# Fitting a minibinder to an actinomycete N-acetyltransferase

The starting design is a 66-residue minibinder that lays two helices across its target, an N-acetyltransferase from Actinomycetes.

Target: MSAAAAPAPPPVVLAPMTDGHAEAVLEIYRLGIATGDATFETAPPSWDRFTATRLPEHRWVALDPDRGTVLGWVACGAVSDRCVYAGVVEHSVYVHPDARGRGVGRLLLRRLIDSTERAGIWTIQSGIFPENVASLALHRSCGFRTVGVRERLGRHHDRWRDVVLLERRSPTIA

Starting design: LSKAEIRLMMRIAWRAKRAIARRMARSGGGDDSGSSNDDDDELYFILKQLQKFLVDLLDRIDAAEQ

Co-folded model of the target and the binder:
């Protein structure tokens, strides 16, 4: 055993989301909702509703392999009932507050991009509150472009909220 | 109808919708040819309506179990 080995930060491991992750996924979702700047939602859904309303593929968790804890998750759903938009999804990415600053969000978003692109999904969209500067920066760093600002799109906690629309078009799906 | 059965039906519906999406991606996302796109559009819509019904059913079962 080398006494000179400095501990590296433990790597973050990505894995497909399973039912065994449900409690942690919903808790991280609840924590994100509590920030007031992540979503219009006011409470997490039941696990059955979570899984029913999202694509069964392209669901990833980030894990701390030493502790076995979930650090964050990503999943996506359809944006339209119309078949011509079947290859367009919207996504959510959430990182546990205690895991911020470890690149977890970037790893999850890159995994989603790769997974969806391989499956023939050509566009990923995200609506982000302008106050969520970290998420805007993350998405832009992953090749999302700002399409525009949707002004006072919905009410949240008794006030109107703007939503920044971002999207990434796959460069490889012609 | 159990929650497990509803989840299975949701998975089947998603898989069917994914098959349509893959066909659209191979034909090019901008394929505007006529009647084949109409059939896919109708089937996709029907599958979405089924999914909406199944989600409503899940919500009702959850409420009854509270």
């Amino acid at each position: 055993m080398s006494a000179a080995a400095a501990p590296a930060p433990p790597p973050v491991v990505l894995a497909p989301m399973t039912d065994g992750h449900a409690e942690a996924v919903l808790e991280i979702y609840r924590l994100g909702i509590a920030t007031g700047d992540a979503t219009f939602e006011t409470a997490p859904p039941s696990w059955d509703r979570f899984t029913a309303t999202r694509l069964p593929e392209h669901r990833w968790v980030a894990l701390d392999p030493d502790r076995g804890t979930v650090l964050g998750w990503v999943a996506c759903g359809a944006v339209s009932d119309r078949c011509v938009y079947a290859g367009v999804v919207e996504h959510s990415v959430y990182v546990h507050p205690d895991a911020r600053g470890r690149g977890v969000g970037r790893l999850l978003l890159r995994r989603l991009i790769d997974s969806t692109e391989r499956a023939g999904i050509w566009t990923i969209q995200s609506g982000i509150f302008p106050e969520n500067v970290a998420s805007l920066a993350l998405h832009r760093s992953c090749g999302f472009r700002t399409v525009g600002v949707r002004e006072r799109l919905g009410r949240h906690h008794d006030r109107w909220r703007d939503v920044v629309l971002l999207e990434r078009r796959s460069p490889t799906i012609a | 109808l159990s929650k497990a059965e509803i989840r299975l039906m949701m998975r089947i519906a998603w898989r069917a919708k994914r098959a349509i999406a893959r066909r659209m991606a191979r034909s090019g996302g901008g394929d505007d040819s006529g009647s084949s796109n109409d059939d896919d559009d109708e089937l996709y819509f029907i599958l979405k309506q089924l999914q909406k019904f199944l989600v409503d059913l899940l919500d009702r079962i959850d409420a009854a179990e509270q």

The binder spans a short target helix around Asp48 and Ala52, the loop after it, and a second loop around Asp81 and Cys83. All structures and outcomes here are a model's estimates, not measurements. Each variant is compared with the parent, the best design so far.

## 1. Binder positions 18 and 48

Arg18 grazes the target's Glu57, and Lys48 rests on its Asp81. What would you expect from Arg18→Lys/Lys48→Gln?

Prediction: roughly unchanged binding, so the parent stays. Lys18 forms a salt bridge with Glu57 and Gln48 still rests on Asp81, but the binder's Trp14 loses its backbone hydrogen bonds. Gains and losses may cancel.

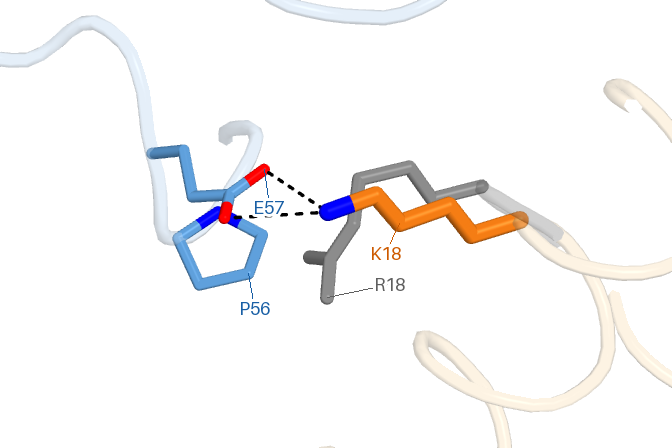
Arg18→Lys near Pro56 and Glu57, with the old side chain gray, the new one orange and target residues blue. Throughout, dashed lines are the polar contacts of just the one model drawn; a bond that most other predictions lack is treated as absent in the text.

## 2. Binder positions 14 and 46

Trp14 lies against the target's Thr53 to Pro56 and Ala78, and hydrogen-bonds to the backbone of Ala52 and Arg54. Ile46 has no steady target contact. Would Trp14→Phe/Ile46→Asp be modelled as better or worse than the parent?

Prediction: far worse, with no reliable placement on the target. The mutations are not separated, but a charge replacing isoleucine may disturb the binder's own packing.

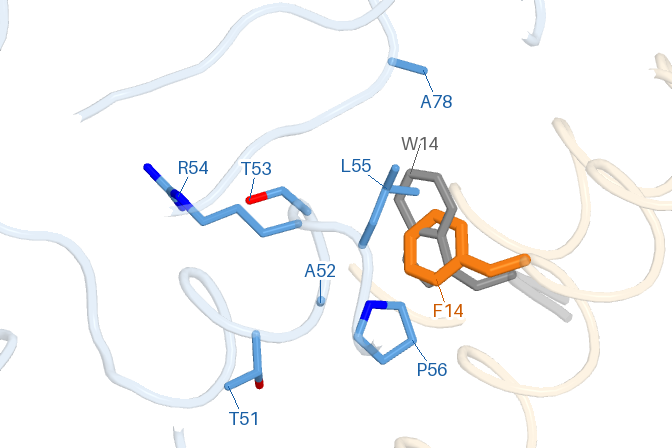
Trp14→Phe beside the target's Thr51 to Pro56 and Ala78.

## 3. Binder positions 10 and 40

Met10 sits on the target's Ala52, and Asp40 brushes its Cys83. Assume Met10→Ile/Asp40→Leu is introduced. Is binding predicted to drop?

Prediction: yes, it drops. The model cannot settle on a complex, leaving no contacts to explain why.

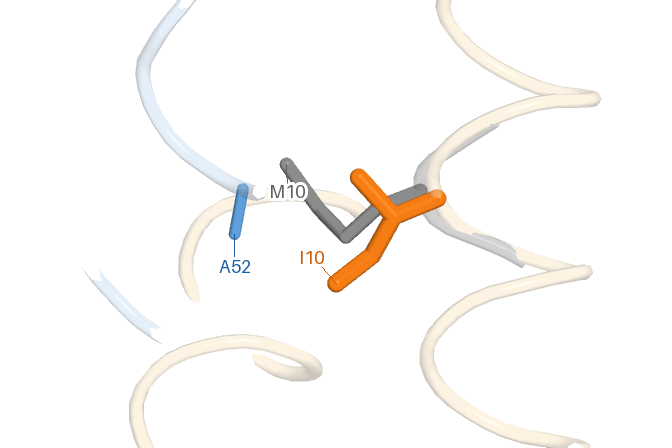
Met10→Ile beside the target's Ala52.

## 4. Binder positions 10 and 48

Met10→Val/Lys48→Phe changes the side chains on the target's Ala52 and Asp81. Is this variant predicted to bind less well than the parent?

Prediction: no, it binds better and becomes the parent. Val10 keeps the Ala52 contact, while Phe48 spreads over the target's Ala78, Ser80 and Asp81. The binder's Phe45 also settles onto Asp81. Broader packing plausibly helps, though neither mutation is tested alone.

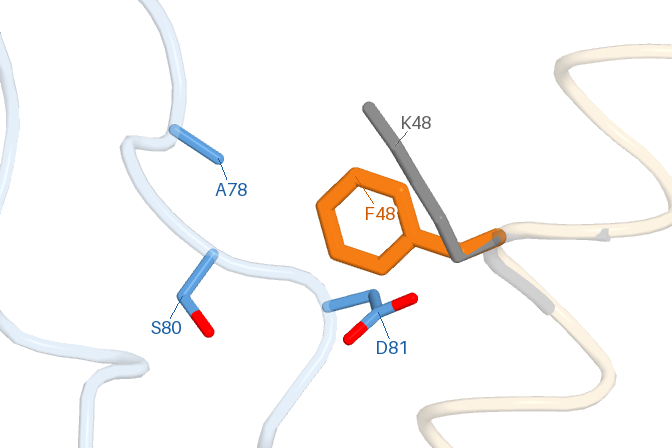
Lys48→Phe against the target's Ala78, Ser80 and Asp81.

## 5. Binder positions 40 and 62

Asp40 only skims the target's Cys83. Asp62 hydrogen-bonds to the target's Ser46 but sits near the like charge of its Asp48. Would Asp40→Ala/Asp62→Lys beat the parent?

Prediction: probably not; they are about even, and the parent stays. Ala40 makes no steady contact, and Lys62 leans on Ser46. Relief from repulsion may be offset by the lost hydrogen bond.

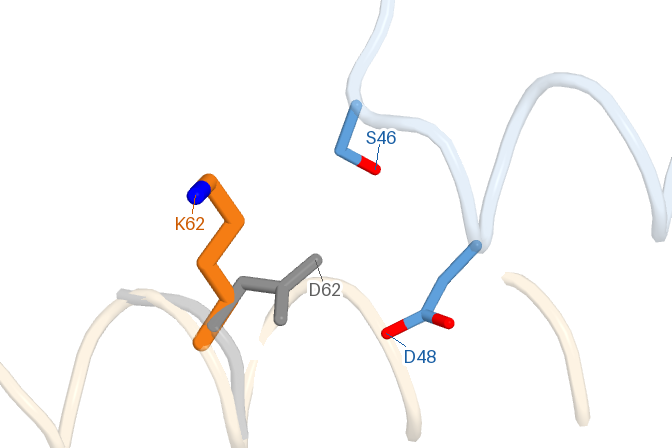
Asp62→Lys near the target's Ser46 and Asp48.

## 6. Binder position 44

Tyr44 covers the target's Asp81, Arg82, Cys83 and Ala86. Does Tyr44→Glu leave the computed affinity intact?

Prediction: no, it falls sharply, and no dependable complex emerges. This lone mutation suggests that the loop needs the ring's broad surface. A negative charge near Asp81 may add to the cost.

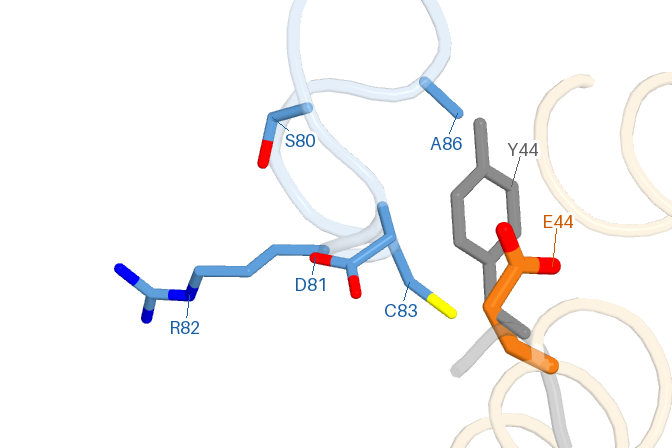
Tyr44→Glu beside the target's Ser80 to Cys83 and Ala86.

## 7. Binder positions 7 and 44

Arg7 forms salt bridges with the target's Asp19 and Asp48, while Tyr44 covers the Asp81 loop. What would you expect from Arg7→Gln/Tyr44→Gln?

Prediction: much weaker binding, with the binder's position uncertain. Neutral glutamine does not rescue position 44 here, consistent with a need for the ring, although losing Arg7 clouds the comparison.

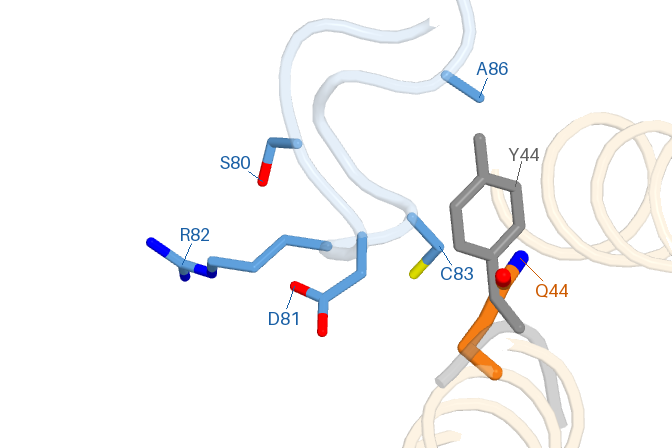
Tyr44→Gln beside the target's Ser80 to Cys83 and Ala86.

## 8. Binder position 24

Met24 touches the target's Cys83. Would Met24→Tyr be modelled as better or worse than the parent?

Prediction: better, and it becomes the parent. Tyr24 keeps Cys83 and also reaches the target's Val84. This mutation stands alone, and its ring probably helps by covering more of a nonpolar patch.

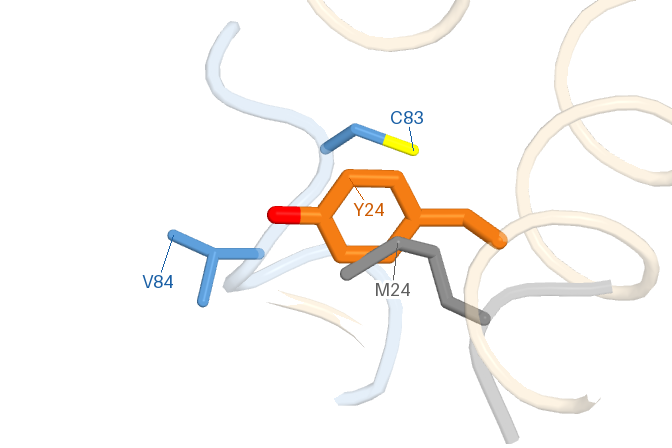
Met24→Tyr against the target's Cys83 and Val84.

## 9. Binder position 21

Ala21 just reaches the target's Cys83 and Ala86. Assume Ala21→Phe is introduced. Is binding predicted to drop?

Prediction: no, it stays level, and the parent is kept. Phe21 lies against the target's Ala86, Gly87, Gly120, Ile121 and Trp122, while the binder's Arg7 loses its bridge to Asp19. More contact does not guarantee a gain.

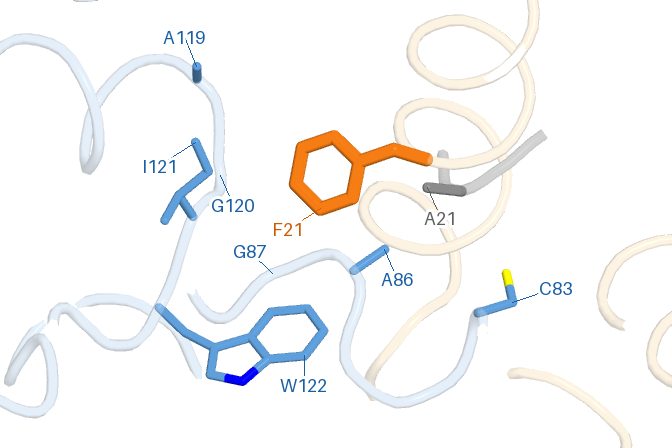
Ala21→Phe near the target's Ala86, Gly87 and Ala119 to Trp122.

## 10. Binder positions 7, 11, 18 and 59

Arg7 pairs with the target's Asp19 and Asp48, Arg18 with its Glu57, and Asp59 with its Arg49. Arg11 grazes its Pro56. Is Arg7→Tyr/Arg11→Lys/Arg18→Ile/Asp59→Ser predicted to bind less well than the parent?

Prediction: yes, far less well, with no trustworthy docking. Removing so much charge pairing at once is a likely cause.

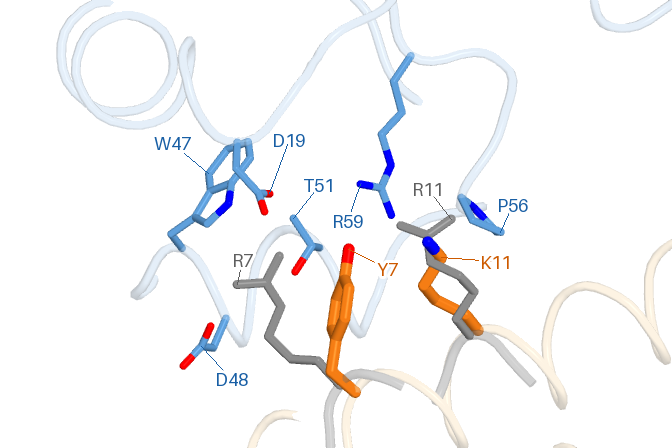
Arg7→Tyr/Arg11→Lys near the target's Asp19, Asp48 and Pro56.

## 11. Binder positions 7 and 14

Arg7 bridges to the target's Asp19 and Asp48, and Trp14 nestles against its Arg54 to Pro56 and Ala78. Would Arg7→His/Trp14→Ala beat the parent?

Prediction: probably not; it falls far short. His7 offers Asp48 a hydrogen bond in place of the salt bridges, and Ala14 has no lasting contact. The binder's Phe48 also leaves Ala78. Weaker charge pairing and an emptied site could both contribute.

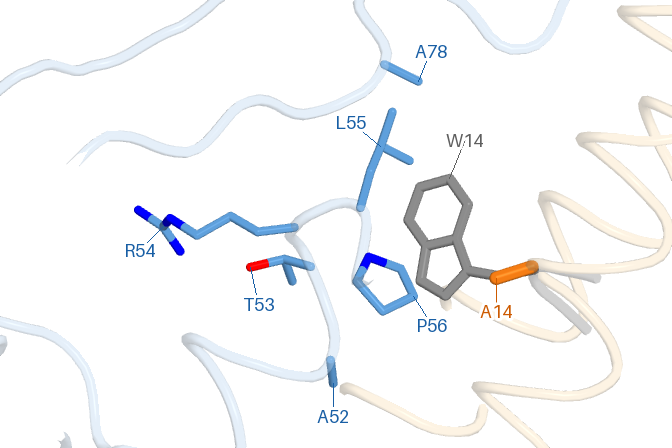
Trp14→Ala beside the target's Ala52 to Pro56 and Ala78.

## 12. Binder positions 7, 11, 48 and 59

Arg7 and Asp59 hold their salt bridges, Arg11 brushes the target's Pro56, and Phe48 covers its Ala78 and Asp81. Does Arg7→Pro/Arg11→Ser/Phe48→Lys/Asp59→Glu leave the computed affinity intact?

Prediction: no, it drops steeply, and the model finds no convincing arrangement. Proline removes a charge and tends to break helices, and the ring at 48 is gone too. Any of these could matter.

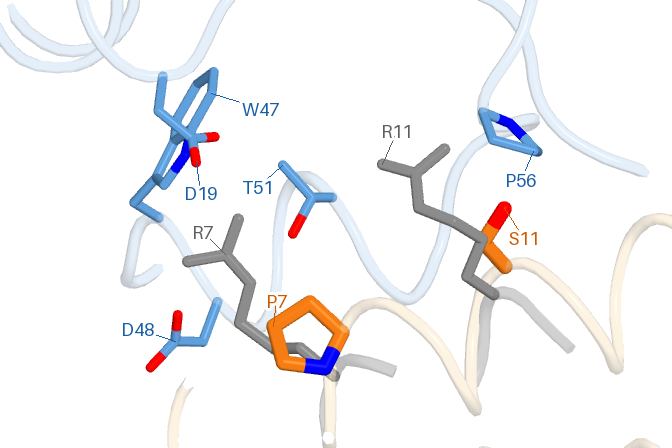
Arg7→Pro/Arg11→Ser near the target's Asp19, Asp48 and Pro56.

## 13. Binder positions 3, 18, 51 and 58

Lys3 pairs with the target's Asp48, which Leu58 also leans on. Arg18 pairs with its Glu57, and Gln51 skims its Ala52. What would you expect from Lys3→Gly/Arg18→Lys/Gln51→Leu/Leu58→Ala?

Prediction: much weaker binding. Lys18 keeps the salt bridge and Leu51 still skims Ala52, but Gly3 and Ala58 hardly reach Asp48. The binder's Val55 and Asp62 lose contacts too, suggesting that this end of the interface loosens.

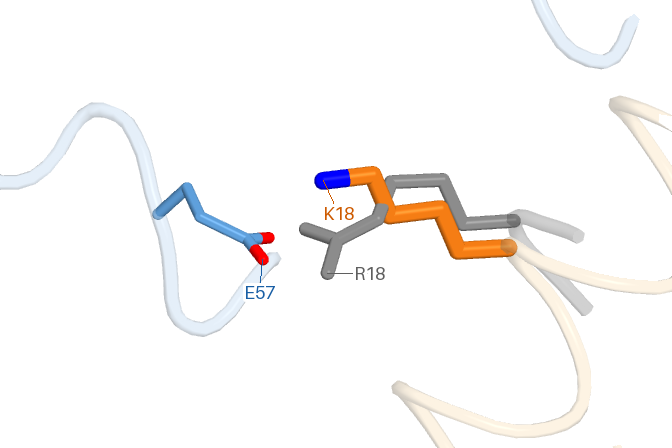
Arg18→Lys beside the target's Glu57.

## 14. Binder positions 14 and 22

Trp14 both packs against and hydrogen-bonds to the target around Arg54, while Arg22 grazes its Ala119. Would Trp14→Phe/Arg22→His be modelled as better or worse than the parent?

Prediction: better, and it becomes the parent. Phe14 lies along Ala52 to Pro56, His22 has no steady contact, and the binder's Gln49 gains a hydrogen bond to Asp81. The credit cannot be divided, but tryptophan's hydrogen bonds appear dispensable. That points to Ile46→Asp as the likelier problem in variant 2.

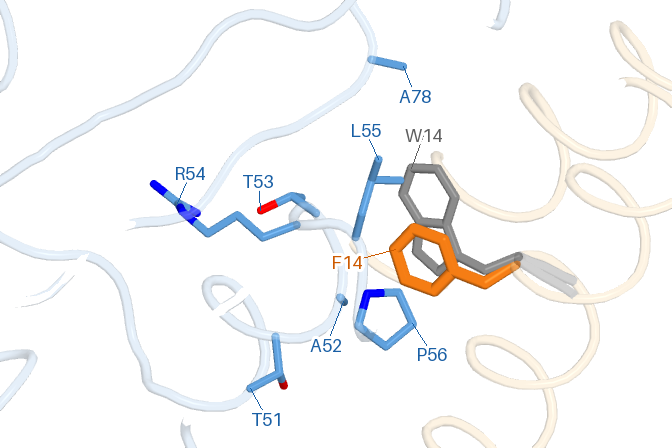
Trp14→Phe along the target's Thr51 to Pro56.

## 15. Binder positions 3, 45, 48 and 58

Lys3 and Leu58 meet the target's Asp48. Phe45 and Phe48 rest on its Asp81, with Phe48 also on Ser80. Assume Lys3→Leu/Phe45→Leu/Phe48→Ile/Leu58→His is introduced. Is binding predicted to drop?

Prediction: yes, heavily, with no reliable placement. Smaller aliphatic side chains may cover the loop poorly, though the changes near Asp48 could matter as much.

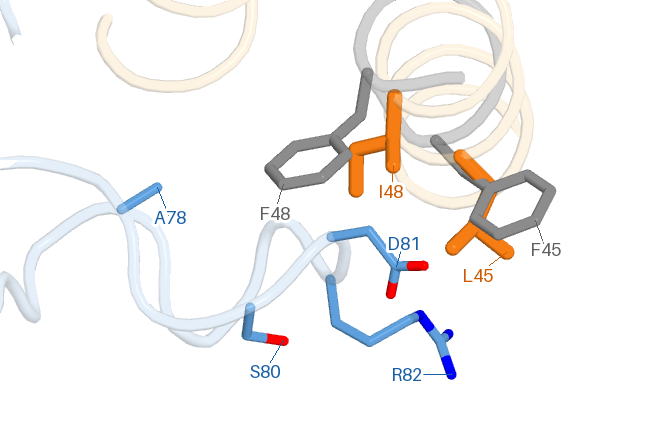
Phe45→Leu/Phe48→Ile, laid onto the earlier design's pose, near the target's Ala78 and Ser80 to Arg82.

## 16. Binder positions 14, 21, 55 and 59

Phe14 lines the target's Ala52 to Pro56, and Ala21 brushes its Cys83 and Ala86. Val55 sits on its Arg49, Ala52 and Thr53, and Asp59 pairs with that arginine. Is Phe14→Ala/Ala21→Ser/Val55→Phe/Asp59→Ser predicted to bind less well than the parent?

Prediction: yes, far less well, and the complex is uncertain. Alanine at 14 again accompanies a large loss, though crowding at 55 and the missing salt bridge are also suspects.

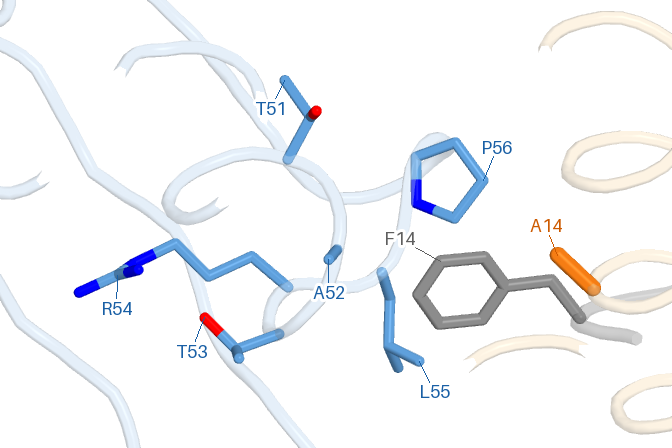
Phe14→Ala beside the target's Thr51 to Pro56.

## 17. Binder positions 1, 15, 21 and 62

Leu1 and Arg15 have no steady target contact. Ala21 skims the target's Cys83 and Ala86, and Asp62 hydrogen-bonds to its Ser46, close to its Asp48. Would Leu1→Met/Arg15→Ala/Ala21→Phe/Asp62→Asn beat the parent?

Prediction: most likely, yes, and it becomes the parent. Met1 and Ala15 stay clear of the target, while Phe21 again covers Ala86, Gly87 and Gly120 to Trp122. Asn62 turns a repulsion into a hydrogen bond with Asp48, although the binder's Lys3 loses its bridge there. Phe21 alone was neutral earlier, so the gain may depend on its companions or the newer parent.

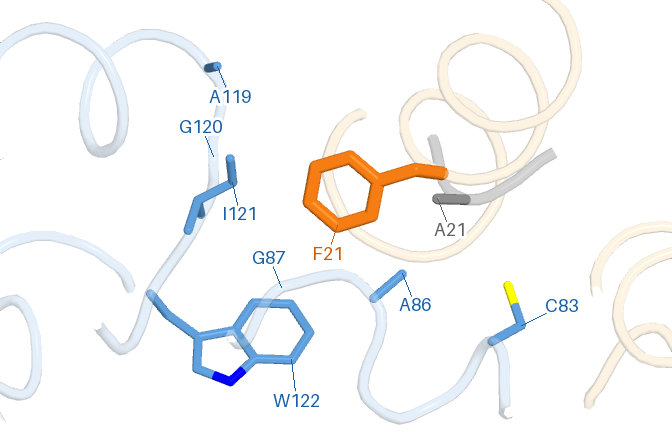
Ala21→Phe near the target's Ala86, Gly87 and Ala119 to Trp122.

## What this target wants

Variant 17 is the best design, carrying forward the mutations of variants 4, 8 and 14. It is predicted to bind far better than the start, with a confidently modelled interface.

Final design: MSKAEIRLMVRIAFAAKRAIFHRYARSGGGDDSGSSNDDDDELYFILFQLQKFLVDLLDRINAAEQ

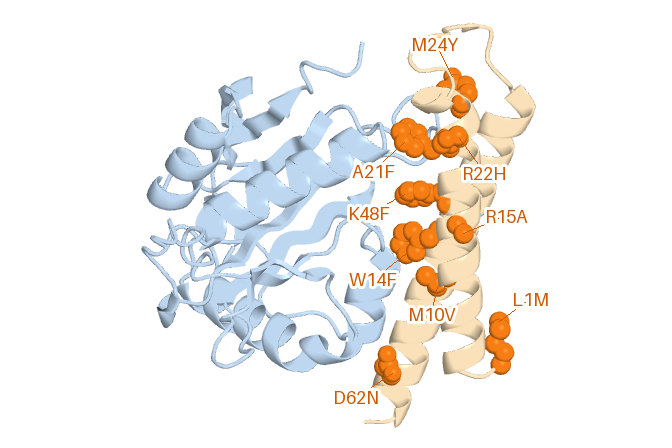
The final complex, target pale blue and binder pale orange, with side chains that differ from the start as orange spheres.

The predictions favor aromatic rings on the target's loops: binder Phe14 along Ala52 to Pro56, Tyr44, Phe45 and Phe48 around Asp81, and Tyr24 on Cys83 and Val84. The two tyrosines have the cleanest evidence, and Phe21 fits without helping by itself.

Against the target's helix, the favored design uses aliphatic Val10, Val55 and Leu58. Its Arg7, Arg18 and Asp59 complement the target's Asp48, Glu57 and Arg49, and neutral Asn62 sits beside Asp48.

The predictions argue against glutamate or glutamine at binder position 44. Less directly, because other mutations came along, they discourage alanine at 14, a charge at 46, replacing Arg7 or Asp59, and trimming the side chains around the target's Asp48.